A tryptophan in a loop near the target's C terminus was the landmark of this site, with residues from both antibody chains gathered around it. The target was a nitrogen fixation protein from Pseudomonadota, possibly a single domain of it, and the binder was an antibody Fv. All structures and changes in binding described here came from computation, with nothing measured.

Target sequence: MKIGVTSQNLRTITGHASKARSFLMYEWTAEQAVQSVEPLELSMEMSIHAWDKRGDHPLLALDYLITGPCGKSFINQMKQYGVRVRTTDETDPLLAVQQLVAAVVPWAANPVRGA

Starting Fv: VH: QVQLPESGPRLVKPSETLSLTCSVSGESISNSTNLWTWIRQHPGKGLEWIGNILASGSTNYSPSLKTRLTISIDTSKNQFYLRLNSATAADTAVYYCARLSFKPPTNDGPPELTAVWGQGTTVTVSS VL: DIVMTQSPLSLPVTPGEPASISCRSSQSLPPNDENTYLDWYLQKPGQSPQLLIYLVDNRASGVPDRFSGSGSGTYFTLKISRVEAEDVGVYYCMQYLKNLMTFGQGTKVEIK

Backbone model:
């Protein structure tokens, strides 16, 4: 399960997902649970807002995208590509990813805040 | 192919401990999305959930059995276990182990759940 | 503790006719990220139970399309559009919200 997090500073979850260019990236597997992978950096013309809708797009490989507040039009657009957008008030990317996994995968371990 | 044979004593005396083993073959018990489950069925009655365990050792127990119940797992033996203390005649049942497996949703498809049940073993609690 | 109540408990059927089984929960079963943790199992005579429907309305592999599930909140339904002789057995709903599992009492479906 591939999970992206909109993060313009690569430290906290940020909003404005359609114009965002920086994303923290995670992979969940049964064997390894949540693992951080290489962040995604998009060129200016490759933000979803600017994208010309031609060819492949790196965000379309995601199963889930976690973001700060965004418009319903963005959510619906990404859903057409099979990407499930989830908004959150959480600021910690890893905690938000763990909360998503606990919601999506029955009997997954509950997230632990702090350490 | 995954199989879940149950084993253990078929006759248990009142006040003694009912102990069963589920041996898992065809897959590793250490998969973190699999839920390893004990269920029983009293004579002529419906299914009753006993409890479950994850590969991590995390357990959930039926509230009605919790005070007498221990479920444990040994990943090196690919087995999980049921212990029910202070057995009574009311514990007479067919005991099943089961594995629930969850595949999370992807951008290509919805989630999927599968279930595998053992054949069941009858345990009688009688003097 | 969530109690699951099935109706009817006994359902005699004529082959080719539709059948419907209801399952009511003592508490709402709200979706957890779009998924409601409510399954249906069938136990055919002399067999172990088998998964029939998962997450309210998804057919398990190999389950014929005459079986369908629906519902939300506290009320769920299993429907068989045209009963066949092989559909006899006891049907159970099962919820697993918050990792605690509860079966309904079962509905015995048999040919009259």
């Amino acid at each position: 399960m591939k999970i992206g997090v909109t993060s313009q500073n690569l430290r906290t979850i940020t909003g404005h997902a359609s114009k965002a260019r920086s994303f923290l990236m995670y992979e969940w597997t049964a064997e390894q649970a949540v693992q951080s992978v290489e962040p995604l950096e998009l060129s200016m013309e490759m933000s979803i807002h600017a994208w010309d809708k031609r060819g492949d797009h790196p965000l379309l490989a995601l199963d889930y995208l976690i973001t700060g507040p965004c418009g319903k039009s963005f959510i619906n657009q990404m859903k057409q590509y099979g990407v499930r957008v989830r908004t959150t008030d959480e600021t910690d990317p890893l905690l938000a990813v763990q909360q998503l996994v606990a919601a999506v995968v029955p009997w997954a371990a509950n997230p632990v805040r702090g350490a | 192919q995954v199989q879940l044979p149950e084993s253990g004593p078929r006759l248990v005396k009142p006040s003694e401990t009912l102990s069963l083993t589920c041996s898992v073959s065809g897959e590793s018990i250490s998969n973190s999305t699999n839920l390893w489950t004990w269920i029983r069925q009293h004579p002529g009655k419906g299914l009753e959930w006993i409890g479950n365990i994850l590969a991590s050792g995390s357990t959930n127990y039926s509230p009605s059995l919790k005070t007498r119940l221990t479920i444990s797992i040994d990943t090196s033996k690919n087995q999980f276990y049921l212990r029910l203390n202070s057995a009574t005649a009311a514990d007479t049942a067919v005991y099943y182990c089961a594995r629930l497996s969850f595949k999370p949703p992807t951008n290509d498809g919805p989630p999927e759940l599968t279930a595998v049940w053992g054949q069941g073993t009858t345990v009688t609690v009688s003097s | 503790d969530i109690v699951m109540t099935q109706s009817p408990l006994s359902l005699p059927v004529t082959p080719g006719e539709p059948a419907s089984i209801s399952c009511r929960s003592s508490q709402s079963l709200p979706p957890n990220d779009e998924n409601t943790y409510l399954d249906w199992y069938l136990q055919k005579p002399g067999q172990s139970p088998q998964l029939l429907i998962y997450l309210v309305d998804n057919r398990a592999s190999g389950v014929p399309d005459r079986f369908s599930g629906s519902g939300s909140g506290t009320y769920f339904t299993l429907k068989i559009s045209r009963v066949e002789a092989e559909d006899v057995g006891v049907y159970y709903c099962m919820q697993y919200l918050k990792n605690l599992m509860t079966f309904g009492q079962g509905t015995k479906v048999e040919i009259k």

Binder residues carry H: or L: for the heavy or light chain, and target residues have no prefix. Numbering is sequential along each chain and follows no antibody scheme.

In the starting design, which served as the first lead, that tryptophan, Trp107, touched H:Leu35, H:Leu54, H:Leu100 and L:Tyr96, among others. CDR-H3 stretched from there past Pro106 and Val105 to the loop around Asp63, while acidic residues in CDR-L1 faced Arg86.

## Variant 1: two CDR-H3 positions

Together, H:Phe102Ile and H:Asn107Asp were predicted to be severely damaging. H:Phe102 had rested against Val105, Pro106 and Trp107, and H:Asn107 had hydrogen-bonded to the backbone from Leu60 to Leu62. The variant could not be placed reliably, so its contacts were unknown and neither swap could be singled out.

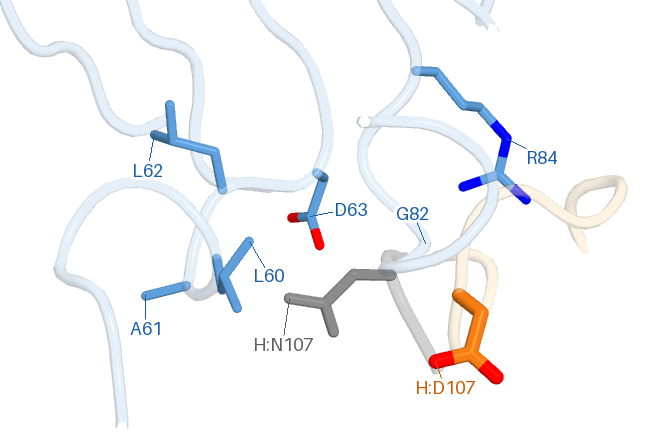
H:Asn107Asp, overlaid on the earlier design's pose near Leu60 to Asp63, with the old side chain gray, the new one orange and target residues blue. Each close-up shows one of several predicted models, with close polar atoms joined by dashes; some don't hold up in repeat predictions, and the text doesn't count them.

## Variant 2: beside the target tryptophan

With H:Leu100Phe, predicted affinity was lower. This CDR-H3 position touched Trp107 before and after, but the backbone hydrogen bond from H:Thr33 to Trp107 disappeared. The larger, rigid ring may have crowded its surroundings.

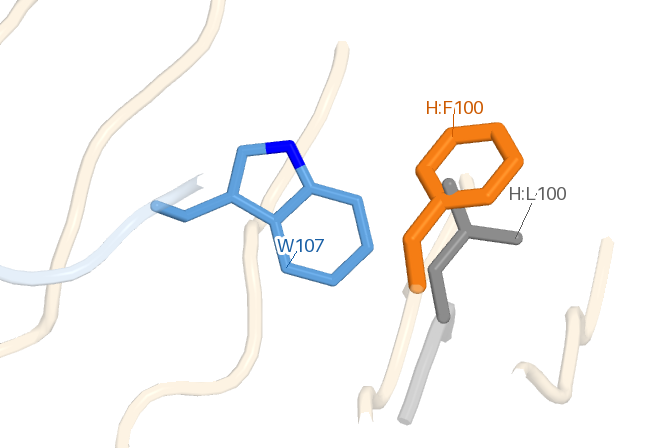
H:Leu100Phe next to Trp107.

## Variant 3: CDR-L1 and CDR-L3

The variant carrying L:Asp33Glu and L:Asn99Thr was predicted to bind more weakly. Glutamate kept the salt bridge to Arg86 but lost aspartate's hydrogen bond to Tyr64 and its contacts with Ala103 and Val104. Threonine still touched Trp107, without asparagine's hydrogen bond to that residue's backbone. Either loss could have mattered.

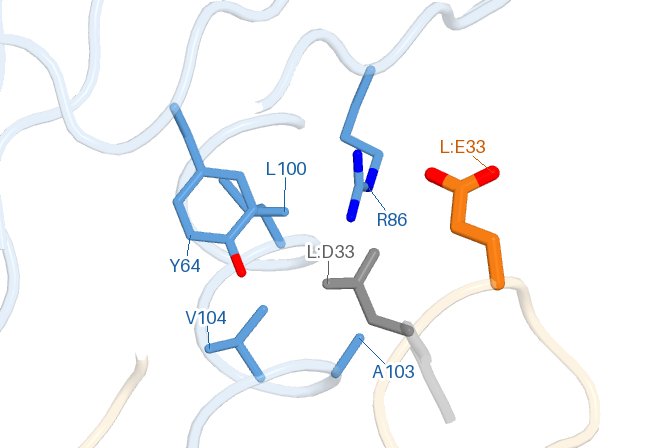
L:Asp33Glu among Tyr64, Arg86, Ala103 and Val104.

## Variant 4: neighbors in CDR-L1

Pairing L:Asn32Ser with L:Asp33Ile lowered predicted affinity. The short serine only grazed Ala103, where asparagine had made firmer contact. Isoleucine lay against Arg86, Leu100 and Ala103, and its backbone hydrogen-bonded to Arg86, but the salt bridge and the Tyr64 bond were gone. Removing an acid beside an arginine was a plausible cost, though the serine may have contributed.

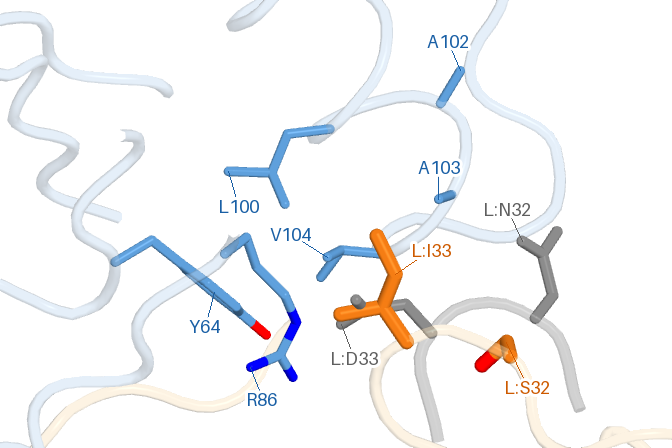
L:Asp33Ile and L:Asn32Ser near Tyr64, Arg86 and Ala103.

## Variant 5: CDR-H3 and CDR-L1

H:Pro105Lys combined with L:Asp33Glu was predicted to be damaging. Proline had nestled against Tyr64 and Val104, whereas lysine brought its positive charge close to Arg84, probably an unfavorable meeting. The glutamate hardly reached Arg86, and H:Thr106 lost its backbone hydrogen bond to Arg84.

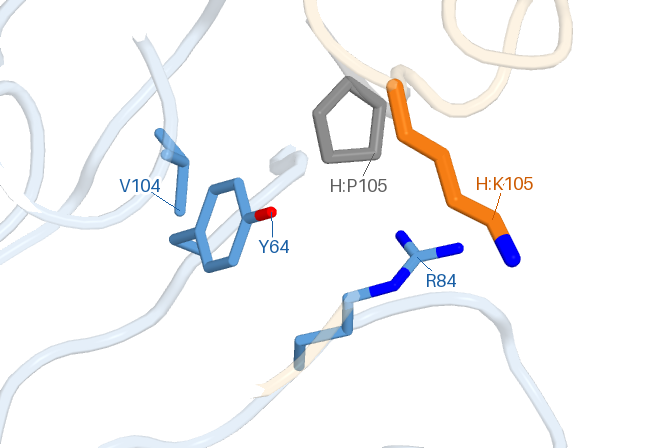
H:Pro105Lys with Tyr64, Arg84 and Val104.

## Variant 6: CDR-H1 and CDR-H3

H:Leu35Val together with H:Pro105Trp was predicted to be advantageous, and this variant became the current lead. Valine preserved leucine's contact with Trp107. The new tryptophan gave up Val104 but spread across Asp63, Tyr64 and Arg84, a setting that suits an aromatic face able to lie against a ring or an arginine. L:Glu34 also gained a salt bridge to Arg84, and L:Met101 reached Trp107, although some hydrogen bonds were lost elsewhere. Neither swap was tested alone, so the credit stayed with the pair.

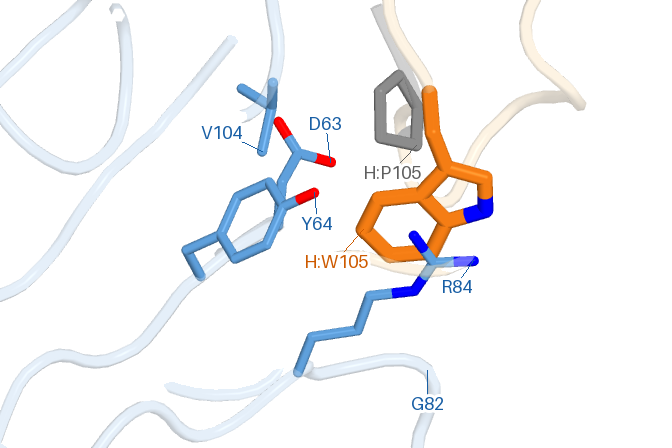
H:Pro105Trp beside Asp63, Tyr64 and Arg84.

## Variant 7: facing the target backbone

Predicted affinity rose with H:Asn107Lys, which was carried forward into the current lead. Asparagine's side chain had by now been bonding only to the backbone of Leu62. Lysine reached the backbones of Leu60, Leu62, Tyr81 and Gly82, while its own main chain kept the bond to Asp63. A long side chain ending in a positively charged hydrogen-bond donor suits a cluster of carbonyl oxygens, which probably explained the gain.

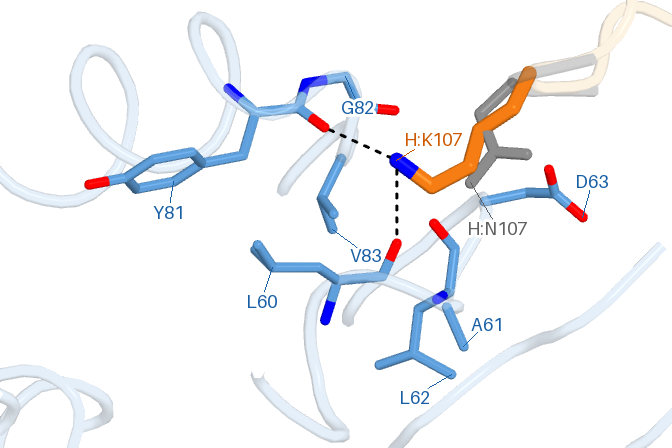
H:Asn107Lys among Leu60, Leu62, Asp63, Tyr81 and Gly82.

## Variant 8: CDR-H1 and CDR-H2

Introducing H:Ser32His and H:Leu54Tyr gave a design predicted to bind more weakly. Histidine extended serine's Ala30 contact to Glu31 and Ala33. Leucine had touched Trp107 and Ala109, while tyrosine met Trp107, Ala108 and Asn110 and hydrogen-bonded to the Trp107 backbone. These added contacts did not explain the decline, though H:Lys107 did lose its bond to Gly82.

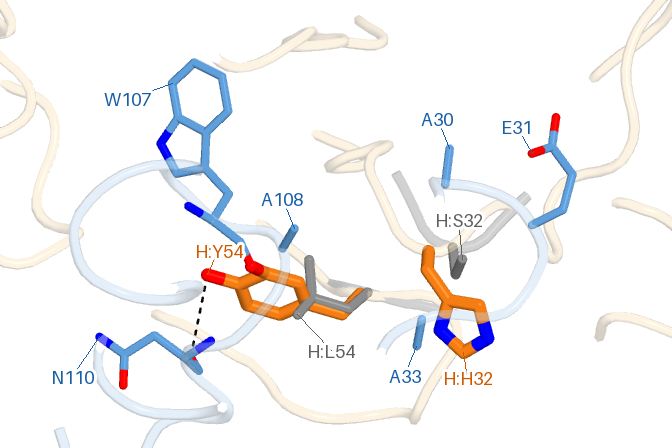
H:Ser32His and H:Leu54Tyr near Ala30, Glu31, Trp107 and Asn110, with the old binder overlaid on the new pose.

## Variant 9: CDR-H1 alone

H:Ser32Leu was predicted to be tolerated, with no clear change, and the current lead stayed. Leucine added contacts with Glu31 and Ala33 and a main-chain hydrogen bond to Ala30. Extra contact along this edge apparently counted for little.

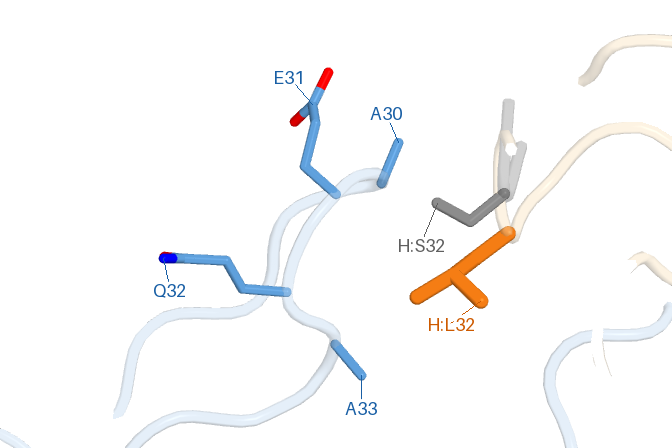
H:Ser32Leu near Ala30, Glu31 and Ala33, with the old binder overlaid on the new pose.

## Variant 10: next to Pro106

Predicted affinity fell sharply with H:Phe102Asn. In the current lead, phenylalanine covered Val105 and Pro106. Asparagine touched only Pro106 and hydrogen-bonded to its backbone. That bond seemed a poor replacement for an aromatic ring against this nonpolar stretch.

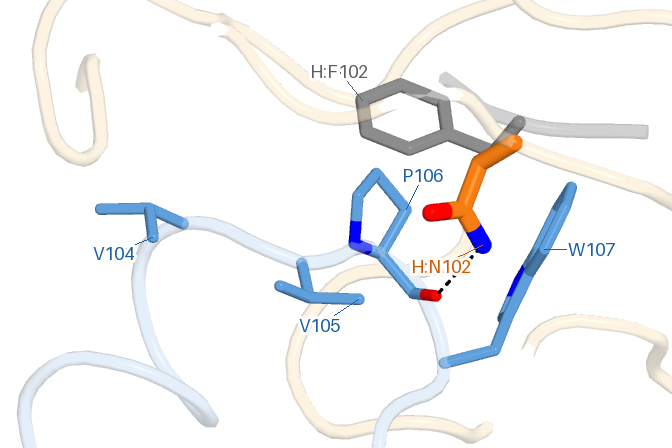
H:Phe102Asn alongside Val105, Pro106 and Trp107.

## Variant 11: CDR-L3 alone

L:Asn99Leu was predicted to be damaging. Leucine stayed against Trp107 but could not reproduce the side-chain hydrogen bond to its backbone, and L:Tyr96 lost contact with Pro106. Threonine had dropped the same hydrogen bond in variant 3, suggesting that the asparagine amide was useful here.

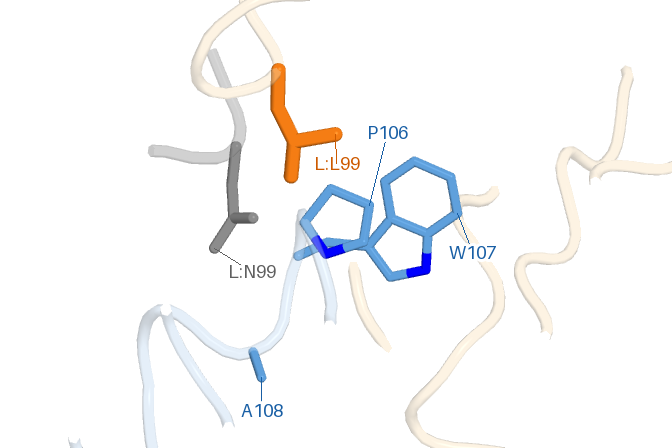
L:Asn99Leu near Pro106, Trp107 and Ala108.

## Variant 12: back to Pro106

The H:Phe102Trp variant was predicted to bind far more weakly. Tryptophan met Val105 and Pro106 just as phenylalanine had, so the contacts offered no explanation. The double ring may simply have been too bulky for this spot.

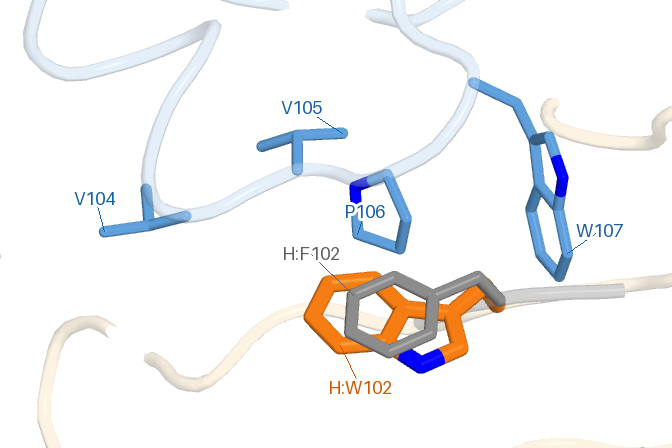
H:Phe102Trp alongside Val105, Pro106 and Trp107.

## Variant 13: next to Arg84

For H:Trp105Glu, predicted affinity was much lower. Glutamate formed a salt bridge with Arg84 but gave up tryptophan's broad contact with Asp63, Tyr64 and Arg84. Covering this patch appeared to matter more than matching the arginine's charge, and nearby Asp63 may also have disfavored an acid.

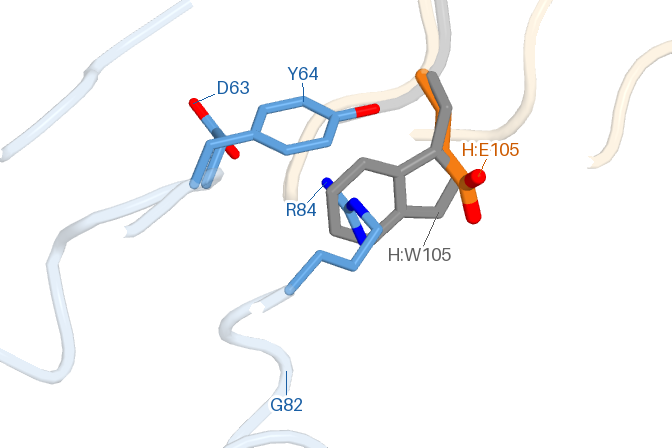
H:Trp105Glu beside Asp63, Tyr64 and Arg84.

## Variant 14: another CDR-H3 pair

H:Leu100Met with H:Trp105Tyr left predicted affinity about the same, and neither was kept. Flexible methionine maintained the Trp107 contact. Tyrosine left Asp63 but still lay against Tyr64 and Arg84 and hydrogen-bonded to the Gly82 backbone, while H:Lys107 lost its bonds to Leu62 and Gly82. Another aromatic ring could apparently serve here, although the swaps may have offset each other.

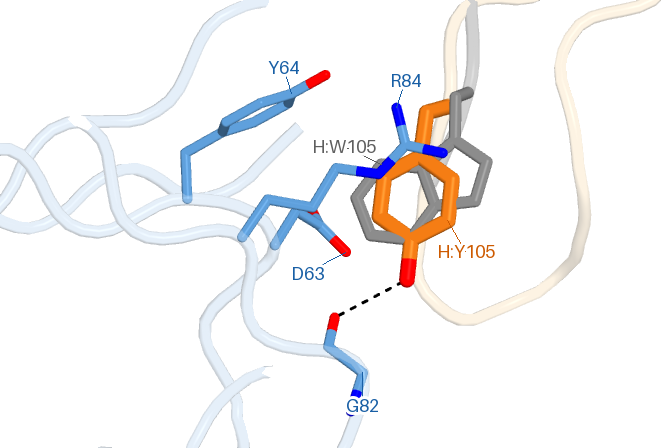
H:Trp105Tyr among Asp63, Tyr64, Gly82 and Arg84.

## Variant 15: CDR-L1 alone

On its own, L:Asp33Glu was predicted to be neutral, leaving the current lead in place. Glutamate retained the Arg86 salt bridge and the Val104 contact and also reached the target's Leu100. This hinted that its partner swaps had caused the declines in variants 3 and 5, though those had been built on a different lead.

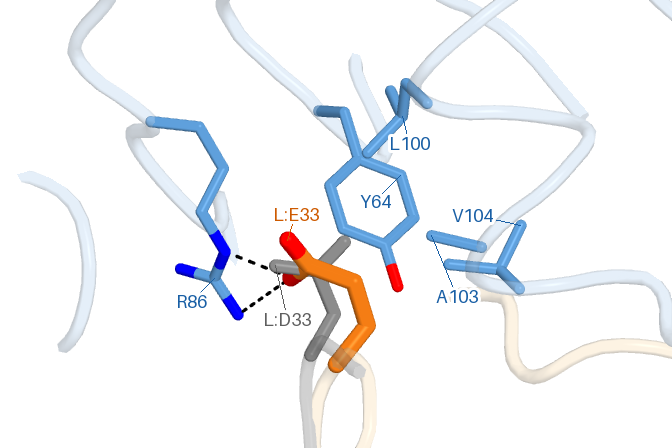
L:Asp33Glu near Arg86, Leu100 and Val104.

## Variant 16: back to Arg84

H:Trp105Ile was predicted to be highly damaging. Isoleucine touched Arg84 but, unlike tryptophan, missed Asp63 and Tyr64. Hydrophobicity alone seemed insufficient, since lysine, glutamate and isoleucine had all left Tyr64 uncovered, whereas both aromatic residues reached it.

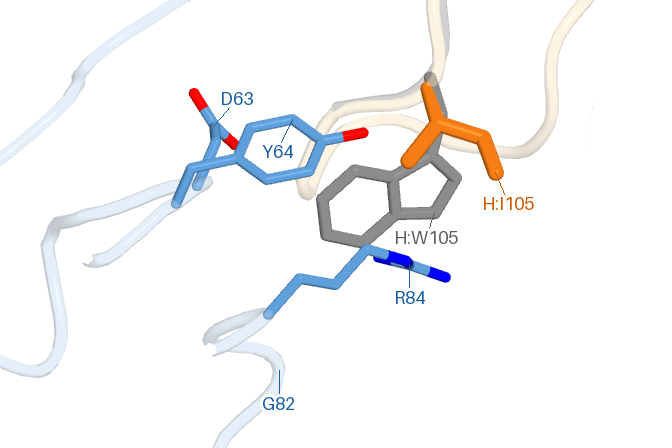
H:Trp105Ile beside Asp63, Tyr64 and Arg84.

## Variant 17: both chains at Pro106

With H:Phe102Tyr and L:Tyr37Phe, the Fv was predicted to bind more tightly, and both swaps entered the current lead. Each ring stayed against Pro106, although the heavy-chain residue lost Val105 and the CDR-L1 residue lost its hydrogen bond to the Ala103 backbone. Elsewhere, H:Pro104 gained contact with Met1, and L:Asp33 met Arg84, hydrogen-bonding to it through its backbone. A small repositioning may have helped, but the local contacts did not explain the gain, and neither swap could claim it alone.

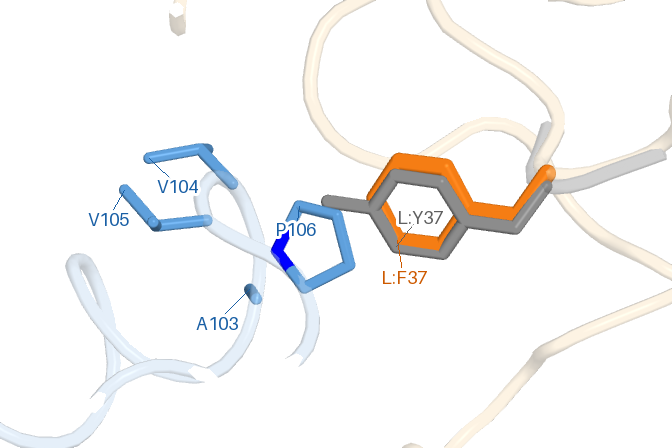
L:Tyr37Phe near Ala103, Val104, Val105 and Pro106.

## The resulting design

Variant 17 was the best design overall, carrying H:Leu35Val, H:Phe102Tyr, H:Pro105Trp, H:Asn107Lys and L:Tyr37Phe. Its predicted affinity was far higher than that of the start, and its interface was modelled with confidence.

Final Fv: VH: QVQLPESGPRLVKPSETLSLTCSVSGESISNSTNVWTWIRQHPGKGLEWIGNILASGSTNYSPSLKTRLTISIDTSKNQFYLRLNSATAADTAVYYCARLSYKPWTKDGPPELTAVWGQGTTVTVSS VL: DIVMTQSPLSLPVTPGEPASISCRSSQSLPPNDENTFLDWYLQKPGQSPQLLIYLVDNRASGVPDRFSGSGSGTYFTLKISRVEAEDVGVYYCMQYLKNLMTFGQGTKVEIK

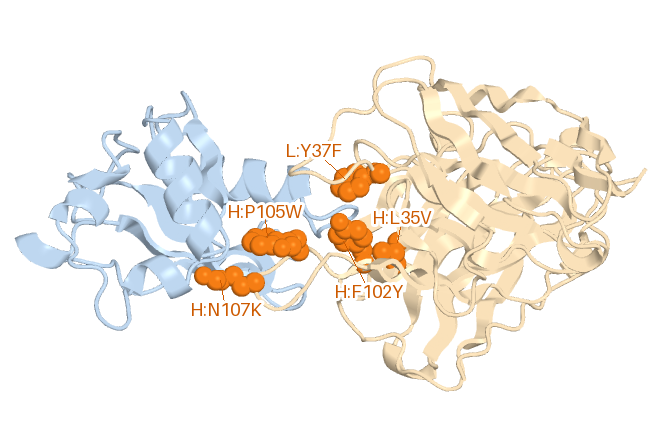
The whole final complex, with the target pale blue, the binder pale orange and the side chains that differ from the start shown as orange spheres.

## What the target wanted

The predictions favored a broad aromatic side chain at H:105, lying across Tyr64 and Arg84, and a lysine at H:107 donating hydrogen bonds to the backbone around Leu60, Leu62 and Tyr81. Against Pro106, they favored a six-membered ring at H:102, with tyrosine doing best in combination with L:Phe37.

Around Trp107, the preferred arrangement had modestly sized nonpolar residues at H:35 and H:100, with L:Asn99 bonding to the target backbone. Acids in CDR-L1 complemented the basic patch: in the final model, L:Asp33 paired with Arg84 and Arg86, and L:Glu34 with Lys79 and Arg84. Either acid appeared acceptable at L:33.

The predictions argued against charged or branched aliphatic residues at H:105, asparagine or tryptophan at H:102, phenylalanine at H:100, and giving up the amide at L:99. Added contact near Ala30 brought no predicted benefit, and a new hydrogen bond or salt bridge did not make up for losing a well-placed aromatic ring.